# An Antibody on a Strand-and-Loop Surface: A Case Study in Substitution

The surface covered here is a patch of strands bordered by loops. A tryptophan on one strand meets both antibody chains. Around it lie an arginine, a glutamate, two isoleucines and a proline-containing loop, so the patch offers aromatic, greasy and charged chemistry close together. It belongs to a biotin carboxylation domain-containing protein from Archaea, and the binder is an antibody Fv, a heavy-chain and a light-chain variable domain. All structures and effects described here are computed, not measured: each effect rests on an interface score from a structure prediction model.

Target sequence: MTITQEEVKIRGHAIEVRINAENPWTLEPSPGRVWECIWPGGQGVRIDSHIHTGYDVPASFDSLLAKIIIWAPTRNGAIKKMIATLDEVILTGLDTLIPLHKKILNEEDFRNKEITIKYLEEHPKLITRGV

Starting design: VH: QVQLTESGPGLVAPSQSLSITCTVSGFSLTRFTAHWVRQPPGKGLEWLVVIWAGGNAEYNSALKSRLSISKDNSKSQVFLKMNSLQTDDTAMYYCARIRSGGYWGQGTTLTVSS VL: DIELTQSPATLSVTPGDSVSLSCRASQSVYTQLHWYQQKSHESPRLLIKYASTLQSGIPSRFSGSGSGTDFTLSINSVETEDFGMYFCQQLQTPPLTFGGGTKLEIK

In silico complex, binder last:
Amino acid sequence: MTITQEEVKIRGHAIEVRINAENPWTLEPSPGRVWECIWPGGQGVRIDSHIHTGYDVPASFDSLLAKIIIWAPTRNGAIKKMIATLDEVILTGLDTLIPLHKKILNEEDFRNKEITIKYLEEHPKLITRGV
Amino acid sequence: QVQLTESGPGLVAPSQSLSITCTVSGFSLTRFTAHWVRQPPGKGLEWLVVIWAGGNAEYNSALKSRLSISKDNSKSQVFLKMNSLQTDDTAMYYCARIRSGGYWGQGTTLTVSS
Amino acid sequence: DIELTQSPATLSVTPGDSVSLSCRASQSVYTQLHWYQQKSHESPRLLIKYASTLQSGIPSRFSGSGSGTDFTLSINSVETEDFGMYFCQQLQTPPLTFGGGTKLEIK
Repeated sequence: MTITQEEVKIRGHAIEVRINAENPWTLEPSPGRVWECIWPGGQGVRIDSHIHTGYDVPASFDSLLAKIIIWAPTRNGAIKKMIATLDEVILTGLDTLIPLHKKILNEEDFRNKEITIKYLEEHPKLITRGV
Repeated sequence: QVQLTESGPGLVAPSQSLSITCTVSGFSLTRFTAHWVRQPPGKGLEWLVVIWAGGNAEYNSALKSRLSISKDNSKSQVFLKMNSLQTDDTAMYYCARIRSGGYWGQGTTLTVSS
Repeated sequence: DIELTQSPATLSVTPGDSVSLSCRASQSVYTQLHWYQQKSHESPRLLIKYASTLQSGIPSRFSGSGSGTDFTLSINSVETEDFGMYFCQQLQTPPLTFGGGTKLEIK
């Protein structure tokens, strides 16, 4: 089967959040040991992570623990599913950006382009242009 | 609902061993850490040990030579053993799920007395 | 071991007063700190998790702040049911030590 560029359609919306080991309010590194690590599952939920219970996280400014990728048919659906997924994550032993991501997603419920924390950090002007 | 319930012998003579059991419900010991904490009468709280989801343990170094923890995931039970009991081991013994949710049992009293 | 120093040891207040309880760690525990209330003959009750997050079911008059080595539990307009012992616990490095406690008592 051959698919041309015109026959390929982008369906739905994807959101990626990066779960860093940082204080969610000051953004300072939070070193520590992962004590409990429980990832949610479900359709349209992908978790890319190298960490496990007992993993020691060093103090560094970009200590990525996981990427959570959500797909849904609509943008609002993806945002709501991401919030629900973040609520189900159990990750203890250190501070993470999960509370910050939940706050941003609740305040950023727009018809703008697909938004991730990594995307916002790398391309702040693109977010402004999508307004 | 998350519940933890301790059971133990109540009264034990010096030099003998303590064996107490925590029975949990509402969560799986394969997913969460479980802790033991004690409190002597009228005194503060002393953390004793954690058993990790994978079954590894980490002990308070002050008591490590006398403590042993294990669990049976299929029975939802955590077991604490303490050897060579002395009168200053008299305390309320709690099991707890500390990091996620802050759930504590009601505790079981151990009295070490001749 | 990380020592937690709570002050004051005793706080005598009238219902309706607002109070702050201090917990100081001997080294940084980041935000890995819980606050508990314990009444006579009861198990500890989690009030504040991870320095500043109010536990579900706890009245909003309780709040927590701080990070690193200095932490504060605040009670806005103390009620008669709030009298009892208050403990902090650090969760950063085993042994997961507790502070010595602050007794909140009626004046």

Numbering runs sequentially along each chain and follows no antibody scheme.

In the starting model, heavy-chain His35, Val50, Trp52 and Arg99 pack against target Trp35, as do light-chain Pro94 and Leu96. Heavy-chain Thr33 and Ser100 hydrogen-bond to target Glu36, and heavy-chain Glu58 forms a salt bridge with target Arg33. Heavy-chain Arg31 and Phe32 lie against target Ile38, and Phe32 also reaches Ile90. On the light chain, Tyr30 and Gln92 meet the loop at target Pro31, while Thr31 and Gln32 hydrogen-bond to target Asp95.

Each round makes one or two substitutions in the best design so far, and a change is carried forward only if the result ranks higher.

## 1. Heavy-chain tryptophan in place of Val50

This round puts tryptophan in place of heavy-chain Val50, in CDR-H2. The variant ranks far lower, and the starting design stands. Val50 is a small side chain resting on target Trp35. With tryptophan there, the model no longer places the residue with confidence, so there are no new contacts to interpret. A likely reason is size: the much larger side chain may not fit where valine does.

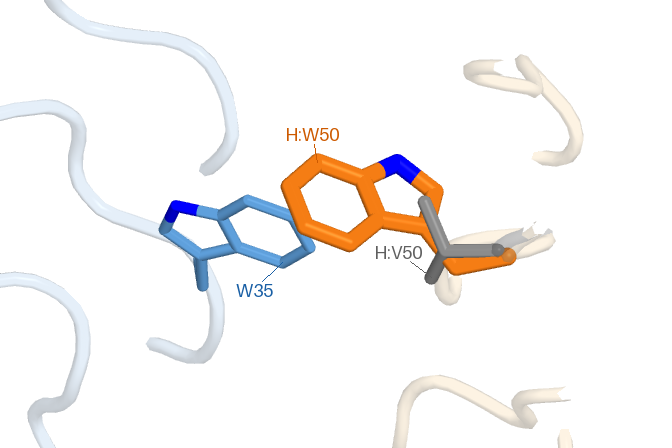
Heavy-chain tryptophan in place of Val50, laid onto the earlier design's pose, with the old side chain gray, the new one orange and target Trp35 blue. Only one of the repeated predictions is pictured each time, with dashes for its possible hydrogen bonds; the text goes by what most predictions agree on, which may be fewer bonds.

## 2. Heavy-chain leucine in place of Arg31

Leucine in place of heavy-chain Arg31, in CDR-H1, is the only substitution here. The variant ranks higher and becomes the best design so far, so Leu31 is carried forward. Both side chains pack on target Ile38; the partner is unchanged, but the chemistry is not. Leucine is nonpolar like the isoleucine it meets, whereas arginine brings a charge, and that better match probably accounts for the gain.

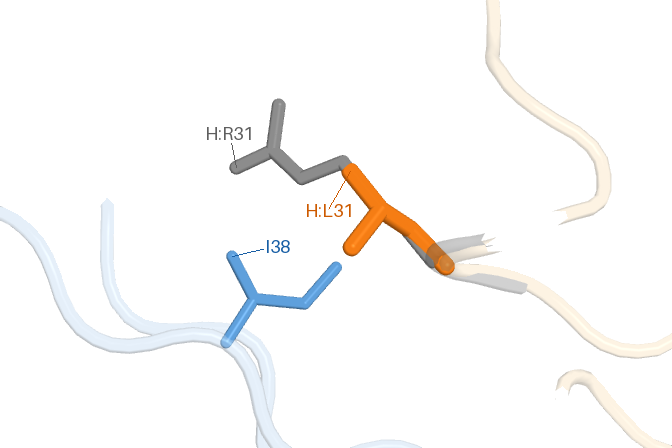
Heavy-chain leucine in place of Arg31, beside target Ile38.

## 3. Heavy-chain leucine in place of Trp52, light-chain isoleucine in place of Thr31

Two substitutions arrive together: leucine in place of heavy-chain Trp52, in CDR-H2, and isoleucine in place of light-chain Thr31, in CDR-L1. Computed binding goes down sharply, and neither is kept. Trp52 had packed on target Arg33, Trp35 and Thr53, while Thr31 had hydrogen-bonded to target Asp95 through both side chain and backbone. The model gives neither replacement a dependable position. The round cannot show which substitution does the damage, or whether both do.

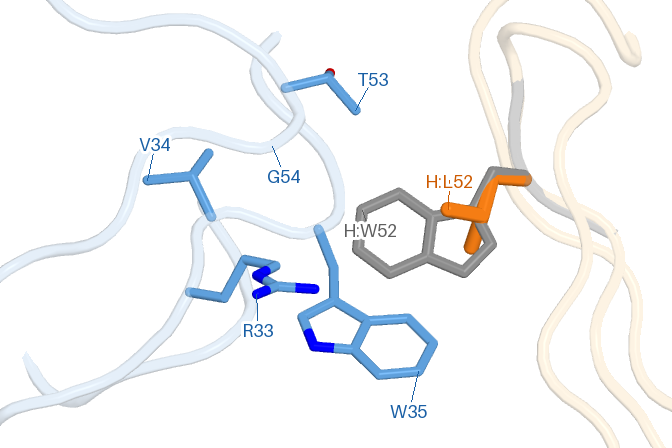
Heavy-chain leucine in place of Trp52, laid onto the earlier design's pose, near target Arg33, Val34, Trp35, Thr53 and Gly54.

## 4. Heavy-chain methionine in place of Phe32, heavy-chain threonine in place of Ser100

Methionine replaces heavy-chain Phe32 in CDR-H1, and threonine replaces heavy-chain Ser100 in CDR-H3. The pair ranks lower, so both original residues stay. Phe32 had packed firmly on target Glu36, Ile38 and Ile90; Met32 only grazes the same three. Thr100 keeps the hydrogen bond to Glu36 and adds packing on Ile90. The weakened contact at position 32 is the more visible loss, perhaps because methionine lacks phenylalanine's broad ring, but the two effects are not separated.

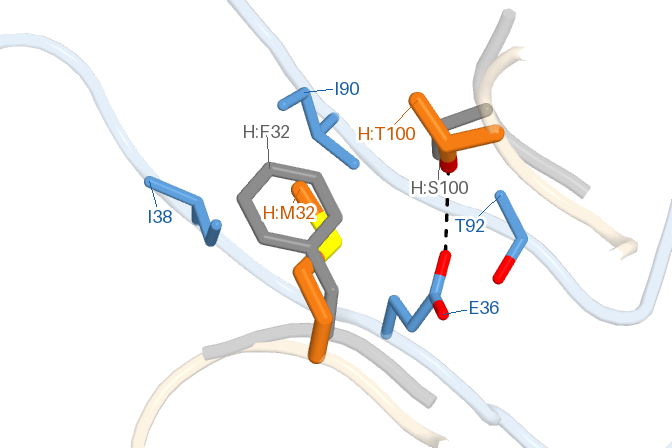
Heavy-chain methionine in place of Phe32 and threonine in place of Ser100, near target Glu36, Ile38, Ile90 and Thr92.

## 5. Heavy-chain valine in place of Phe32, heavy-chain serine in place of Thr33

This round changes two neighbors in CDR-H1: valine in place of heavy-chain Phe32 and serine in place of heavy-chain Thr33. The variant ranks far lower and is set aside. The antibody now sits differently on the target. Val32 has left Glu36, Ile38 and Ile90 and lightly touches target Asn23 and Trp25, while Ser33 has lost Thr33's hydrogen bonds to Glu36 and lies near Asp95. Valine may be too small to hold phenylalanine's place, though the pairing leaves serine's share open.

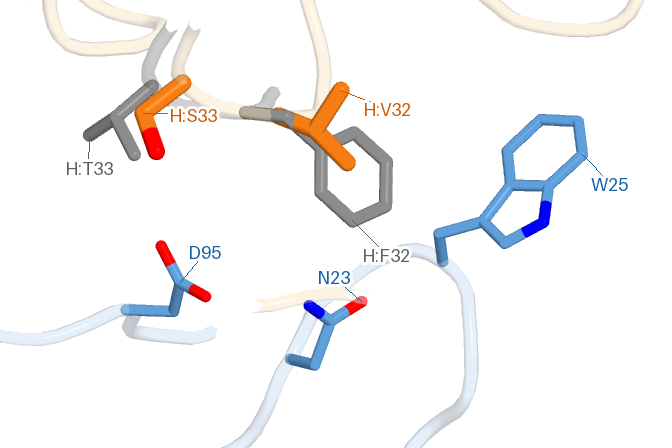
Heavy-chain valine in place of Phe32 and serine in place of Thr33, with the old binder laid onto the new pose, near target Asn23, Trp25 and Asp95.

## 6. Light-chain glutamate in place of Tyr30

Glutamate takes the place of light-chain Tyr30, in CDR-L1. Computed binding goes down by a large margin, and Tyr30 remains. The tyrosine packs on target Pro31, in the loop beside the strands. The model finds no reliable position for the glutamate. An aromatic ring suits a proline surface, and a charged carboxylate is a poor substitute for it, which is the probable reason for the drop.

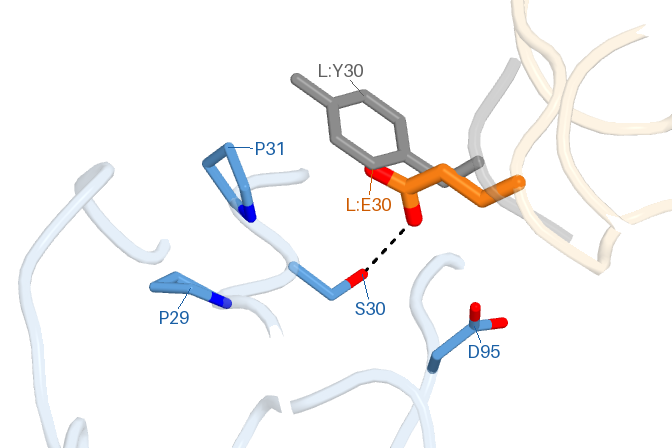
Light-chain glutamate in place of Tyr30, near target Pro29, Ser30, Pro31 and Asp95.

## 7. Heavy-chain histidine in place of Arg99, light-chain serine in place of Thr31

The substitutions are histidine in place of heavy-chain Arg99, in CDR-H3, and serine in place of light-chain Thr31, in CDR-L1. Together they rank higher, and both are carried forward in the new best design so far. His99 packs on target Trp35 and Thr92, just as Arg99 did. Ser31 keeps the side-chain and backbone hydrogen bonds to Asp95 and adds a side-chain one to Asn23. Histidine's aromatic ring may suit Trp35, but the gain belongs to the pair and cannot be divided.

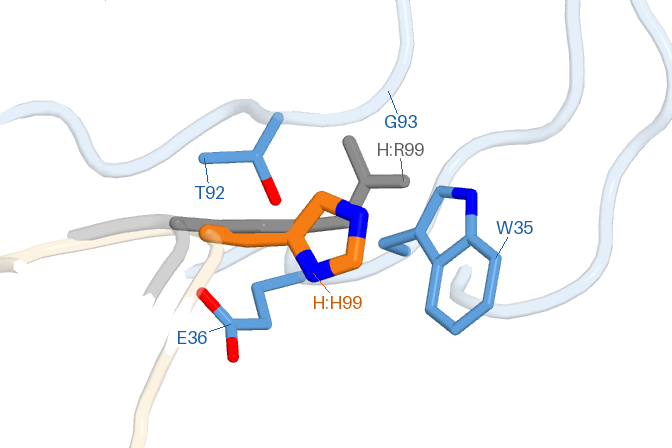
Heavy-chain histidine in place of Arg99, near target Trp35, Glu36, Thr92 and Gly93.

## 8. Heavy-chain phenylalanine in place of Trp52, heavy-chain phenylalanine in place of His99

Phenylalanine goes in at two heavy-chain positions, replacing Trp52 and His99. The variant ranks about level with the best design so far, which is retained. Phe52 still packs on target Trp35 and Thr53 but gives up Arg33; Phe99 keeps Trp35 and Thr92 and adds Glu36. Elsewhere, heavy-chain Thr33 gains packing on Glu36, while heavy-chain His35 and Val50 and light-chain Leu96 lose theirs on Trp35. These gains and losses may roughly cancel.

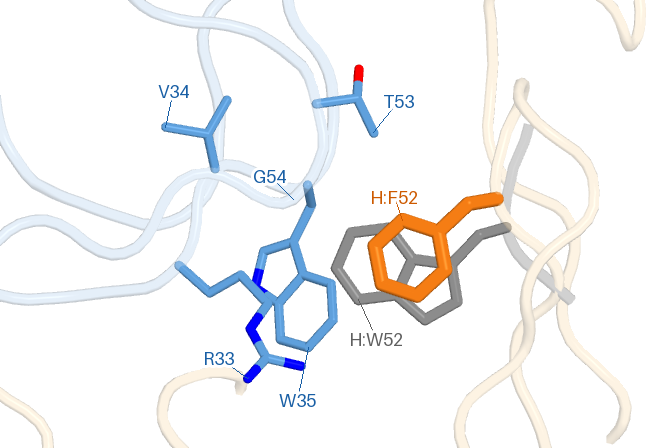
Heavy-chain phenylalanine in place of Trp52, near target Arg33, Val34, Trp35, Thr53 and Gly54.

## 9. Heavy-chain arginine in place of Phe32, light-chain leucine in place of Ser31

Arginine replaces heavy-chain Phe32, and leucine replaces light-chain Ser31. Computed binding is essentially unchanged, so neither is adopted. Arg32 still packs on target Ile38 and Ile90 and forms a salt bridge with Glu36, a match of opposite charges that may make up for the lost ring. Leu31 packs on Asn23, Pro24 and Asp95 and keeps its backbone bond to Asp95, but loses the side-chain bonds. Light-chain Gln32 gains a bond to the backbone of Leu94, while heavy-chain Thr33 loses its side-chain bond to Glu36.

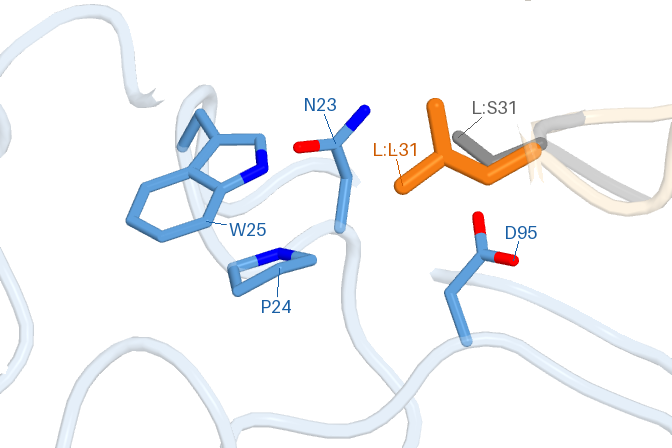
Light-chain leucine in place of Ser31, near target Asn23, Pro24, Trp25 and Asp95.

## 10. Light-chain tryptophan in place of Leu96

Here tryptophan stands in for light-chain Leu96, in CDR-L3. The variant ranks lower, and Leu96 is kept. Either residue packs on target Trp35, so the direct contact survives. Its surroundings do not: heavy-chain His35 and Val50 lose their packing on Trp35, and heavy-chain Trp52 loses Thr53. The larger side chain probably crowds its neighbors around the target tryptophan.

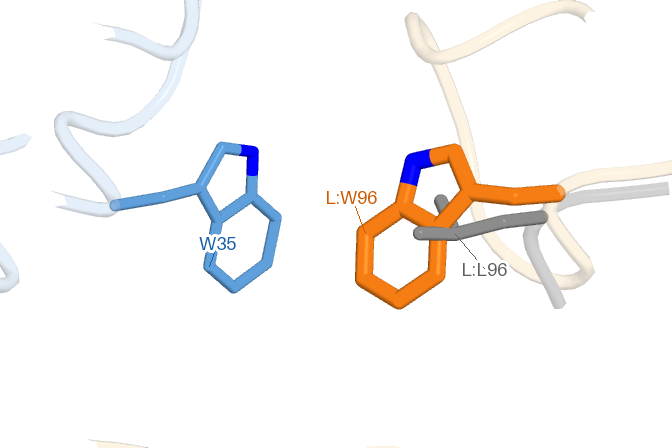
Light-chain tryptophan in place of Leu96, beside target Trp35.

## 11. Heavy-chain glycine in place of Ser100, light-chain alanine in place of Leu91

Glycine in place of heavy-chain Ser100 is paired with alanine in place of light-chain Leu91. The result ranks lower, and both originals stay. Ser100 had bonded to target Glu36 through side chain and backbone; Gly100 merely brushes Glu36 and Thr92. Leu91's slight contact with Trp35 disappears. Light-chain Gln32 also loses its bond to Asp95 and packing on Gly93, although heavy-chain Thr33 gains packing on Trp35. Glycine has no side chain with which to replace serine's bond, a plausible part of the loss.

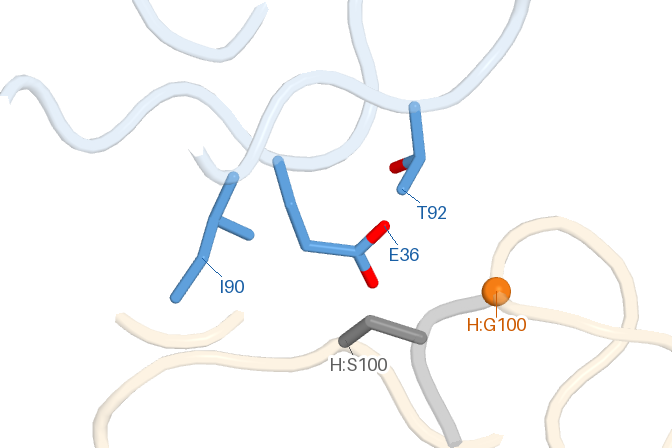
Heavy-chain glycine in place of Ser100, near target Glu36, Ile90 and Thr92.

## 12. Light-chain leucine in place of Tyr50, light-chain leucine in place of Gln92

Leucine replaces two light-chain residues, Tyr50 in CDR-L2 and Gln92 in CDR-L3. The variant ranks about the same, and the best design so far is unchanged. Tyr50 had only a faint contact with target Thr92, now gone. Gln92's side-chain bond to the backbone of Pro31 gives way to slight contacts with Pro31, Trp35 and Gly93. Light-chain Gln32 gains a bond to the backbone of Leu94, which may offset part of this, while heavy-chain Thr33 loses its backbone bond to Glu36.

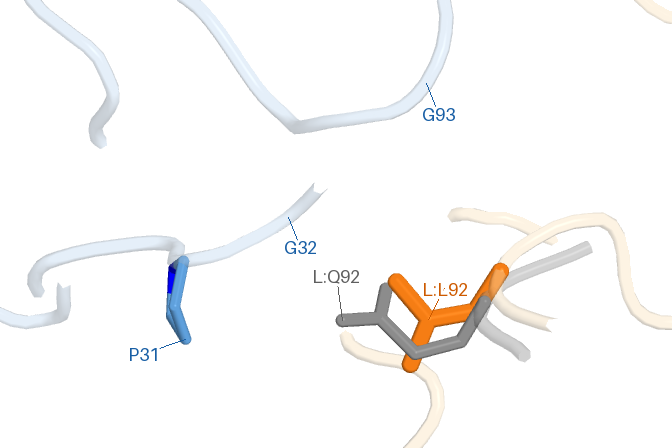
Light-chain leucine in place of Gln92, near target Pro31, Gly32 and Gly93.

## 13. Heavy-chain serine in place of Thr33

Serine in place of heavy-chain Thr33 is tested alone. Computed binding barely moves, and threonine is retained. Thr33 bonds to target Glu36 through both backbone and side chain; Ser33 loses both bonds and packs on Trp35 instead. Meanwhile, heavy-chain His99 gains a hydrogen bond to Trp35, which may compensate.

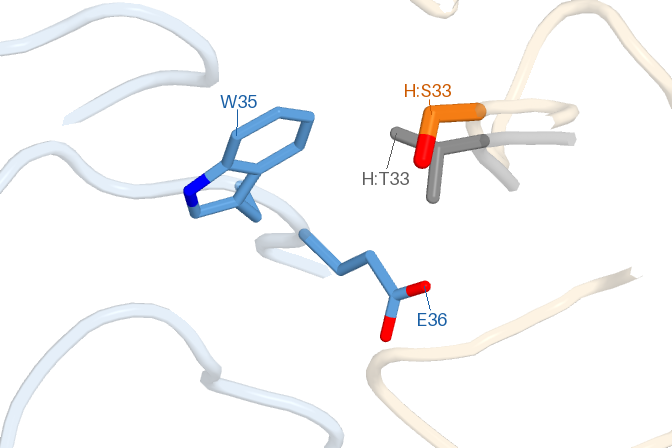
Heavy-chain serine in place of Thr33, near target Trp35 and Glu36.

## 14. Heavy-chain leucine in place of Trp52, heavy-chain glutamate in place of Asn56

Two CDR-H2 substitutions are combined: leucine in place of heavy-chain Trp52 and glutamate in place of heavy-chain Asn56. The variant ranks higher and becomes the best design so far, with both changes carried forward. Leu52 packs on target Trp35 and Thr53 but drops Arg33. Glu56 lightly touches Gly54, where Asn56 had no lasting contact. Thr33 gains packing on Trp35 and Glu36, yet heavy-chain His35 and light-chain Leu96 lose Trp35, and light-chain Ser31 loses Asn23. This mixed balance does not clearly explain the gain. Leucine at 52 also appeared in round 3, with a different partner and background, so its effect depends on context or is masked there.

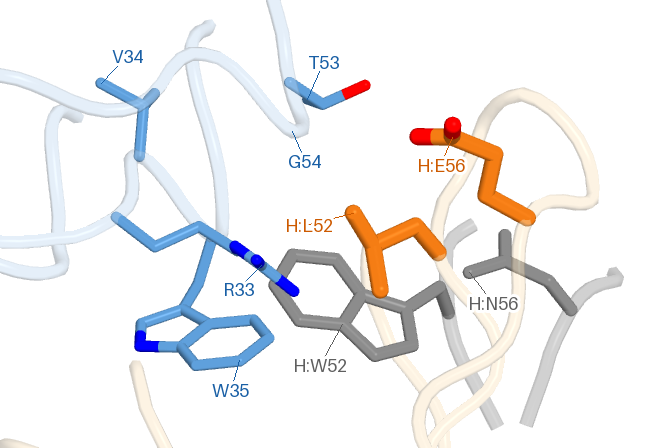
Heavy-chain leucine in place of Trp52 and glutamate in place of Asn56, near target Arg33, Val34, Trp35, Thr53 and Gly54.

## The resulting design

The overall best is the round 14 design, which ranks far above the start. It carries heavy-chain Leu31, Leu52, Glu56 and His99, and light-chain Ser31. Its interface is modelled with confidence.

Final design: VH: QVQLTESGPGLVAPSQSLSITCTVSGFSLTLFTAHWVRQPPGKGLEWLVVILAGGEAEYNSALKSRLSISKDNSKSQVFLKMNSLQTDDTAMYYCARIHSGGYWGQGTTLTVSS VL: DIELTQSPATLSVTPGDSVSLSCRASQSVYSQLHWYQQKSHESPRLLIKYASTLQSGIPSRFSGSGSGTDFTLSINSVETEDFGMYFCQQLQTPPLTFGGGTKLEIK

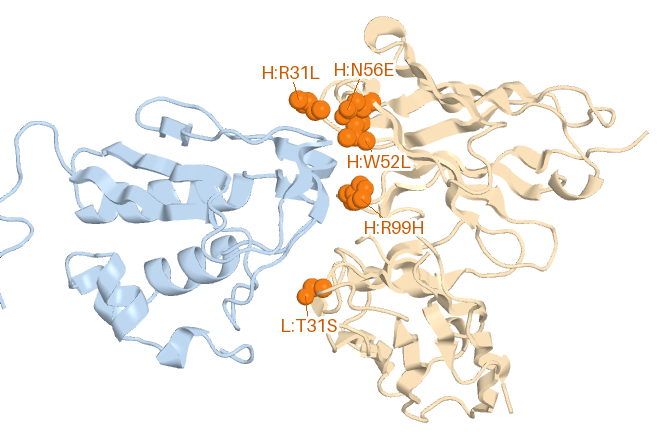
The whole final complex, with the target pale blue, the binder pale orange, and the side chains that differ from the start shown as orange spheres.

## What this target wants from a binder

The predictions favor compact, mostly nonpolar side chains around target Trp35. Heavy-chain Val50 and light-chain Leu96 serve well, and tryptophan at either position is predicted to hurt. Heavy-chain 52 accepts leucine or phenylalanine in some combinations, so no single residue can be called essential there. Heavy-chain 99 favors an aromatic side chain, with histidine and phenylalanine both modelled against Trp35, though each was tried only alongside another change.

At target Ile38, leucine at heavy-chain 31 is the clearest gain, since it was tested alone. Heavy-chain 32 favors phenylalanine; arginine appears tolerable through Glu36, while methionine and valine look poor, with the caution that every change there had a partner.

Target Glu36 favors hydrogen-bonding partners. Serine at heavy-chain 100 is the safest choice on this evidence, whereas threonine or serine at heavy-chain 33 is predicted to serve about equally. Heavy-chain Glu58 keeps its salt bridge with target Arg33 and was never varied.

On the light chain, the predictions favor an aromatic residue at position 30 against target Pro31, and disfavor glutamate. Position 31 suits a small hydroxyl side chain near Asp95, though leucine held level in one pairing. Gln92 is useful but may be replaceable. Above all, they advise against adding bulk around Trp35 or putting an acid in place of Tyr30.